Researcher: The target is an enterobacterial homolog of the DNA repair protein RadC, with this sequence: MAHQEREVFIVMYLDNQHCLLGCETLFTGTLSHTEVHPREVVKLALKHNAAAVILAHNHPSGTREISQQDKHITQRIVKALALVEVRVLDHLVVGNEVVSFAEQGLL

The starting minibinder is: MRERIRLDRDGAIFLFRLALAADGEFTLELSERKKRRPRRFARRQGVDPADVEELLRPDASPEIRARLRVIAARLLARIRRAARRRRR

Predicted starting complex, target first:
């Protein structure tokens, strides 16, 4: 384990003024959209009384590319949170560089 | 007394790097209703952005990783202090 970096997926929960309410780690391990569950993102959004969120994860391989799996889980989370009136402001993919879904027009 | 941290993109990246440095064992709850006392955070002591980048290197040893949890707590305290200064 000494030189391997694991994948981490977090959600930062924000109020209406974009002030931080909490930060939750939803996943560690290998990248798989089946390990990140929109229902848990929603559950924690309600727990924090959030108005908005920022998603972030890394690619341990260092790839810069936003995968189709990244896009799919992001869309599912956006749809789920929209039902409870919580906005997804961005999804940051942290690799050798940081890539923003919002800057890529994907949000 | 609540500490409010307005989170912009750079702040979000910094917070993610703290979570990664803590090996995913980083949970923060600032909601007054759930927890009145935030986690104890070490004072900002010689920790800067360059130190965070070094600690996130993939070749960090297990001993370095044990220290990362302490450093992650210190860096989070810096974020919270910055937010308090902006509240006037």
């Amino acid at each position: 384990m000494a030189h391997q970096e694991r994948e981490v997926f977090i959600v930062m929960y924000l109020d209406n003024q974009h002030c931080l309410l909490g930060c939750e780690t939803l996943f560690t391990g290998t990248l798989s959209h089946t390990e990140v569950h929109p229902r848990e993102v929603v559950k924690l959004a309600l727990k924090h009384n959030a108005a908005a969120v920022i998603l972030a994860h890394n690619h341990p391989s260092g790839t810069r590319e936003i995968s189709q799996q990244d896009k799919h889980i992001t869309q599912r989370i956006v749809k789920a949170l929209a039902l409870v009136e919580v906005r997804v402001l961005d999804h940051l993919v942290v690799g050798n560089e940081v890539v923003s879904f919002a800057e890529q027009g994907l949000l | 007394m609540r500490e409010r941290i307005r989170l912009d993109r750079d702040g979000a990246i910094f917070l993610f790097r703290l979570a990664l440095a803590a090996d995913g064992e980083f949970t923060l709850e600032l909601s007054e209703r759930k927890k009145r006392r935030p986690r104890r955070f070490a004072r900002r002591q010689g920790v800067d952005p360059a130190d965070v980048e070094e600690l996130l290197r993939p070749d960090a040893s297990p001993e370095i990783r044990a220290r990362l949890r302490v450093i992650a707590a210190r860096l989070l305290a810096r974020i919270r202090r910055a937010a308090r200064r902006r509240r006037r």

How does it sit?

Modeller: Its first helix lies across the target's strands. Binder F16 touches target V8, I10, A56, H57, N58 and V94, while binder L7 and A12 meet target M12. Binder I5 and L7 form backbone hydrogen bonds with target L20 and H18, and binder R9 forms a salt bridge with target E103. All structures here, and every gain, loss or neutral effect, are computed estimates rather than measurements.

Researcher: What happens with F to P at position 26 and L to F at position 28?

Modeller: The pair is computed to be strongly favorable and becomes the best design so far. The pose shifts: both loop positions give up backbone hydrogen bonds, with binder P26 now against target H3 and binder F28 against target V94 and V98. Burying the ring may help, though neither mutation is tested alone.

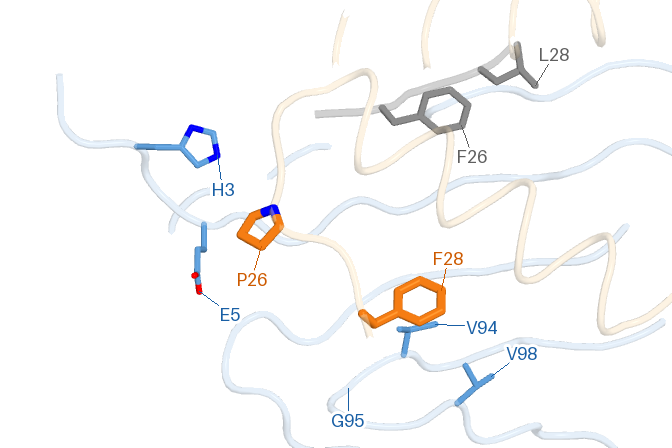
F to P at position 26 and L to F at position 28 near target H3, V94 and V98, with the old binder overlaid on the new pose, old side chains gray, new ones orange and target residues blue. These views use one predicted model apiece and draw its polar contacts as dashes; the text counts only contacts that most of the models share.

Researcher: Building on that, L to Y at position 7 and F to A at position 16?

Modeller: This is computed to be highly unfavorable, and no reliable pose emerges. Alanine probably cannot fill the broad hydrophobic site under binder F16, although the tyrosine may also contribute.

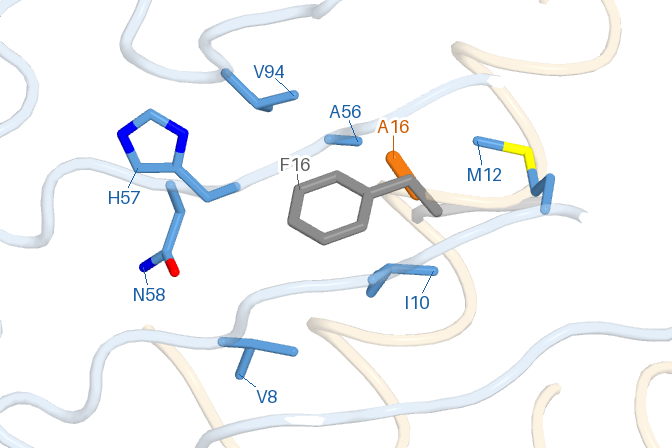
F to A at position 16, with target I10, A56 and V94.

Researcher: F to L at position 16, with A to G at position 19?

Modeller: Again the change is computed to be very unfavorable, with the binder's placement uncertain. Leucine lacks the ring's flat surface, while glycine removes the methyl that touched target I10 and may loosen the helix.

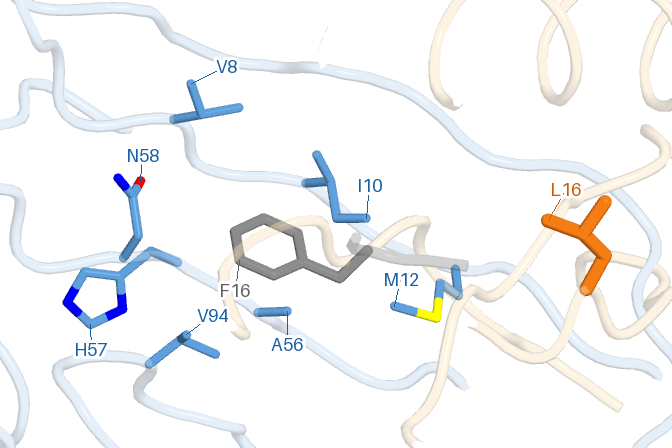
F to L at position 16, overlaid on the earlier pose beside target I10 and V94.

Researcher: L to F at position 7 and D to N at position 23?

Modeller: Together they are computed to be strongly unfavorable. Binder F7 keeps leucine's contacts and adds target L20 and I54, while binder N23 settles against target T28. Binder L15 loses target C23, but the contacts offer no clear explanation.

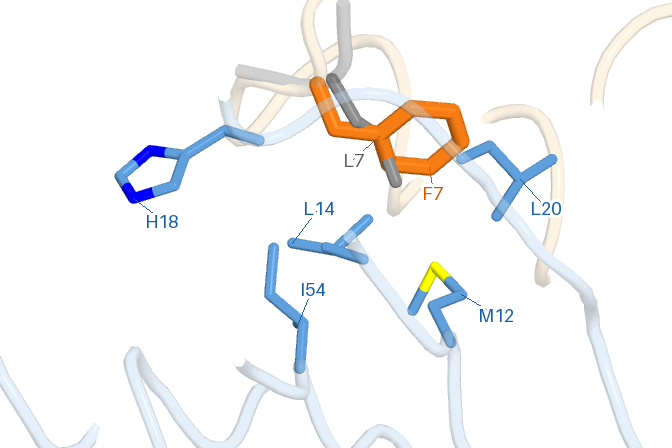
L to F at position 7, with target M12, L14, L20 and I54.

Researcher: L to V at position 7 and R to F at position 65?

Modeller: That trial is computed to be unfavorable by a wide margin and yields no dependable pose. Binder R65 only grazed the target, so I suspect valine fits poorly against target M12 and L14.

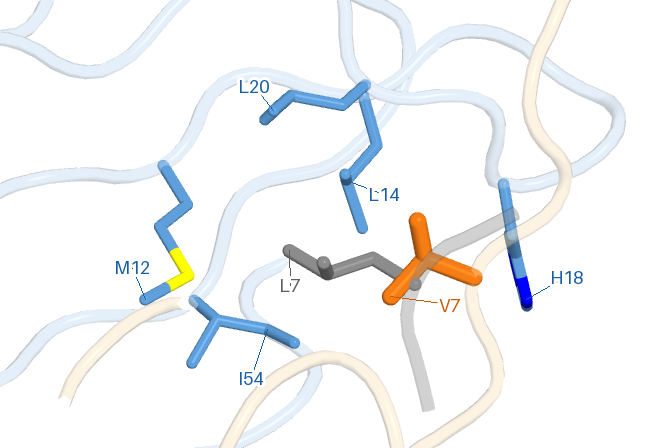
L to V at position 7, with target M12, L14 and H18.

Researcher: I to F at position 5 and A to V at position 19?

Modeller: The effect is computed to be heavily unfavorable. Binder F5 keeps the backbone bond to target L20 but loses the side-chain contact, and binder V19 only brushes target I10. Binder F28 also leaves target V94 and V98, suggesting poorer seating overall.

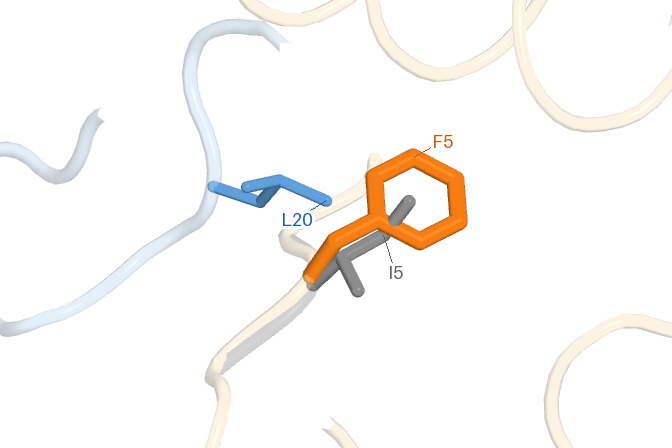
I to F at position 5, beside target L20.

Researcher: F to Y at position 28 and E to K at position 29?

Modeller: These are computed to be unfavorable. Binder Y28 gains hydrogen bonds to target N58 and the H59 backbone but leaves target V98; position 29 stays peripheral. The new bonds may not repay the cost of taking a hydroxyl out of water.

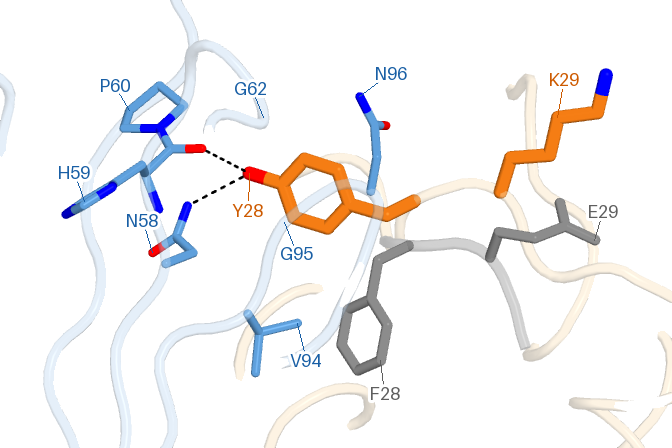
F to Y at position 28 and E to K at position 29, with target N58, H59 and N96.

Researcher: I to A at position 13, S to P at position 31 and I to A at position 79?

Modeller: The trio is computed to be favorable, and all three carry forward. Binder A13 still touches target V98, binder A79 now rests on target L20, and binder P31 grazes target N96. Binder F28 now lies along target G62, G95 and N96. Smaller side chains may allow a closer approach, and proline may stiffen the loop.

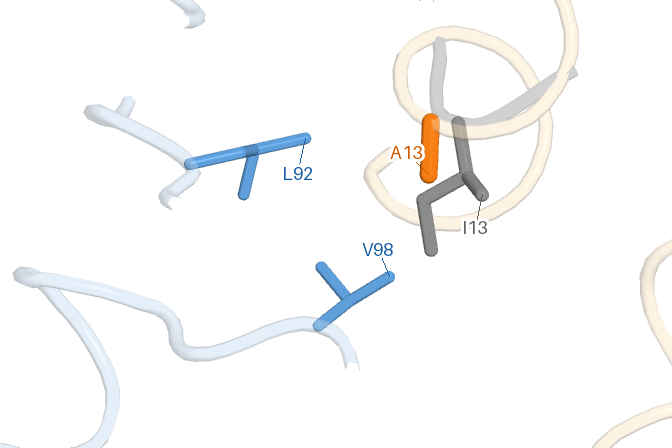
I to A at position 13, with target L92 and V98.

Researcher: A to L at position 12, L to V at position 15 and F to Y at position 28?

Modeller: This set is computed to be very unfavorable, leaving the pose unresolved. Binder A12 and L15 both touched target M12, so enlarging one and shortening the other could spoil that fit.

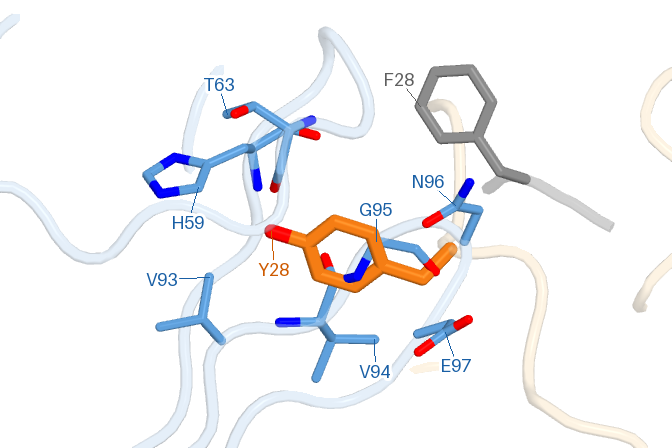
F to Y at position 28, overlaid on the earlier pose near target G95 and N96.

Researcher: F to W at position 16, E to R at position 25 and F to V at position 28?

Modeller: The combination is computed to be strongly unfavorable. Binder W16 keeps phenylalanine's contacts, but binder R25 brings positive charge near target R6, and binder V28 loses target P60, S61 and G62. Repulsion and reduced coverage are both plausible causes.

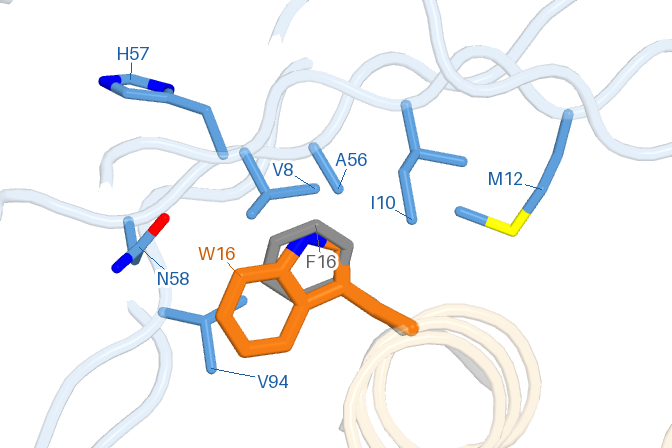
F to W at position 16, with target I10, H57 and V94.

Researcher: P to L at position 26 and P to S at position 31?

Modeller: Removing both prolines is computed to be highly unfavorable. Binder L26 gains a backbone bond to target T25, but the pose moves, parting binder L7 from target L20 and binder A13 from target V98. The prolines hardly touched the target, so their role may be shaping the loop.

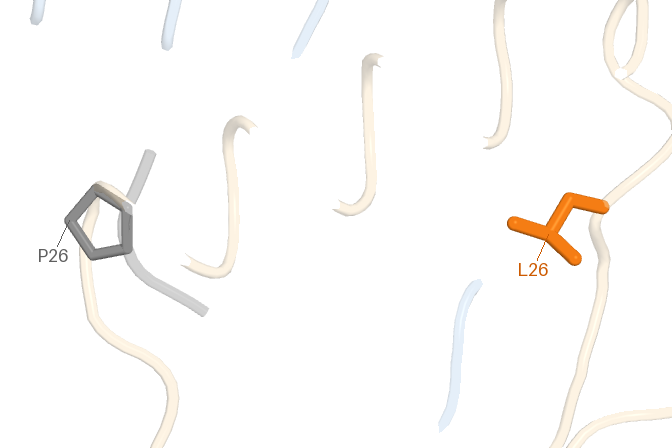
P to L at position 26, with the old binder overlaid on the new pose.

Researcher: R to H at position 9 and L to Q at position 30?

Modeller: This is computed to be unfavorable. Binder R9 made salt bridges to target D90 and E103 and a hydrogen bond to target S100. Histidine, shorter and mostly neutral, loses all three, which likely matters more than binder Q30 losing a glancing contact.

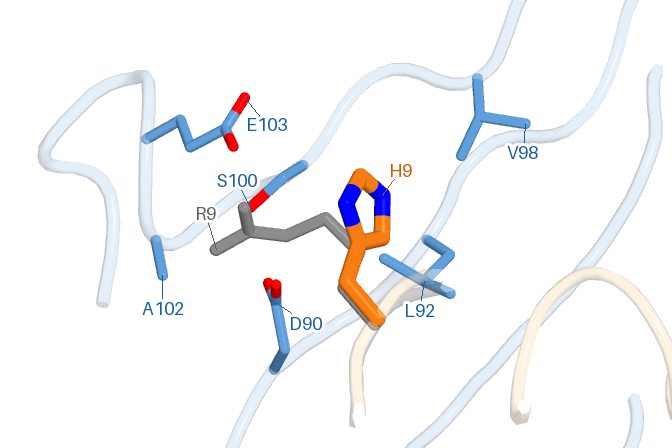
R to H at position 9, with target D90, S100 and E103.

Researcher: F to V at position 28 and A to D at position 50?

Modeller: They are computed to be unfavorable to a large degree. Binder V28 again misses target P60, S61 and G62, and binder R9 loses target D90 and S100. Position 50 makes no lasting contact, pointing toward the missing ring, though aspartate could disturb its own helix.

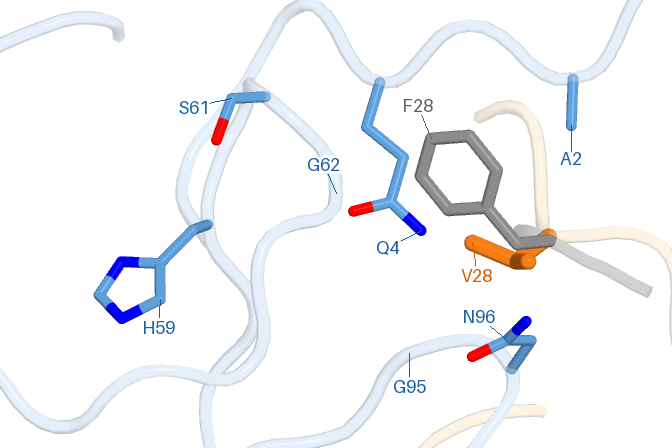
F to V at position 28, with target S61, G62, G95 and N96.

Researcher: R to A at position 4 and E to Y at position 29?

Modeller: The result is computed to be about neutral, so the best design so far stands. Binder A4 still touches target C19, and position 29 still skims target N96. Both positions appear tolerant.

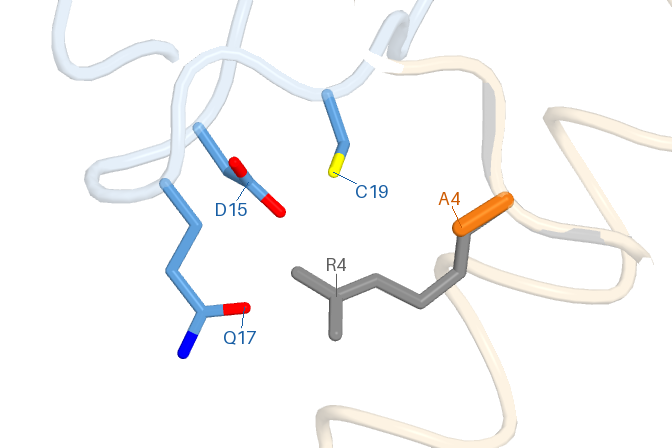
R to A at position 4, with target D15, Q17 and C19.

Researcher: I to P at position 5, R to W at position 9 and A to N at position 79?

Modeller: These are computed to be severely unfavorable, with no trustworthy pose. Proline has no amide hydrogen for backbone pairing, tryptophan cannot form salt bridges, and asparagine puts a polar group where alanine met target L20. Any could be responsible.

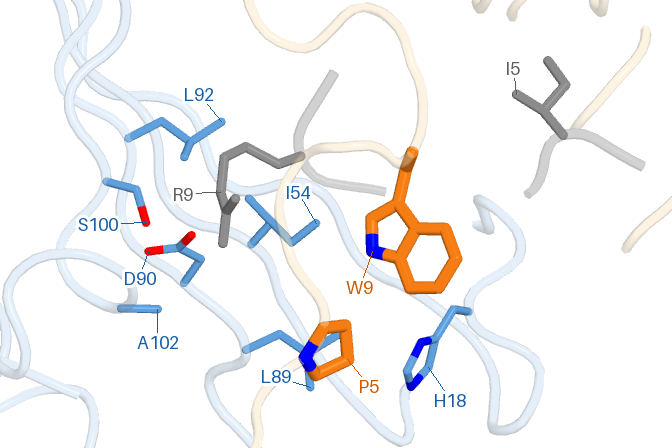
I to P at position 5 and R to W at position 9, overlaid on the earlier pose near target H18, D90 and L92.

Researcher: A to V at position 13, L to F at position 18 and A to I at position 79?

Modeller: The trial is computed to be very unfavorable, and the binder finds no convincing placement. Added bulk where the alanines met target V98 and L20 may hinder a close fit. Binder L18 had no stable target contact, so its replacement might act through the fold.

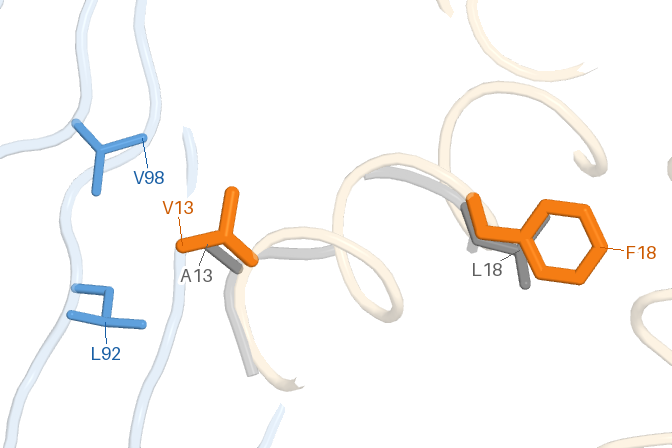
A to V at position 13 and L to F at position 18, with target L92 and V98.

Researcher: F to W at position 16 and L to R at position 30?

Modeller: This pair is computed to be strongly unfavorable and gives no clear pose. Tryptophan was accommodated earlier, so its size alone may not explain this; the new charge at position 30 could also matter.

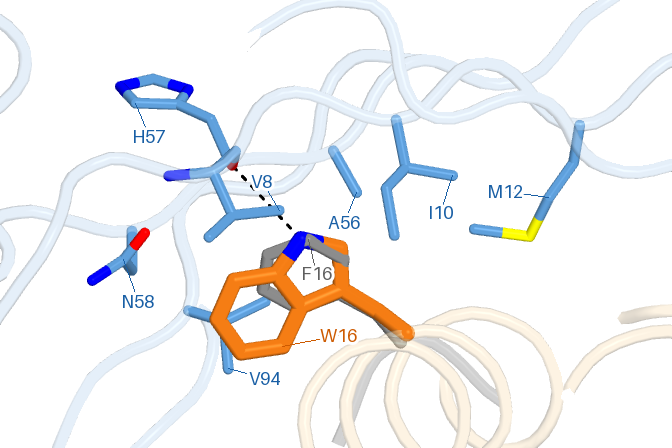
F to W at position 16, with target V8, I10 and A56.

Researcher: D to S at position 23 and R to A at position 37?

Modeller: The two are computed to be favorable and are kept. Neither position touches the target consistently before or after, so direct contacts do not explain the gain.

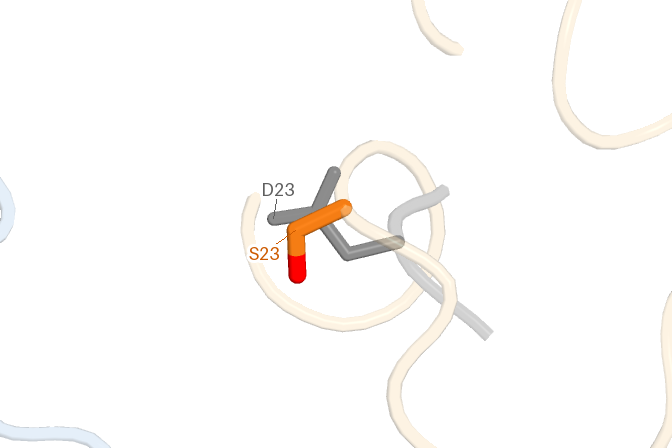
D to S at position 23 on the binder.

Researcher: Which design is best overall?

Modeller: That one, computed to be far more favorable than the start, with a confidently predicted interface. It carries A13, S23, P26, F28, P31, A37 and A79: MRERIRLDRDGAAFLFRLALAASGEPTFELPERKKRAPRRFARRQGVDPADVEELLRPDASPEIRARLRVIAARLLARARRAARRRRR

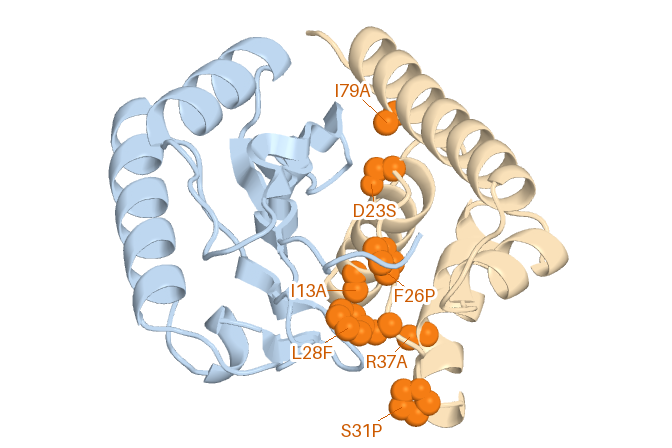
The final complex, with the target pale blue, the binder pale orange and side chains changed from the start as orange spheres.

Researcher: What does this target want from a binder?

Modeller: The predictions favor phenylalanine at binder position 16 over the hydrophobic strands, and another at 28 along target G62, G95 and N96. They favor isoleucine at 5 and leucine at 7, pairing backbones with target L20 and H18, and arginine at 9 bridging target D90 and E103. Alanines suit binder positions 12, 13 and 79, and prolines suit 26 and 31.

They disfavor replacing either phenylalanine, enlarging those alanines, losing the charge at 9 or placing positive charge near target R6. Since every trial combines mutations, each single-position preference remains an inference.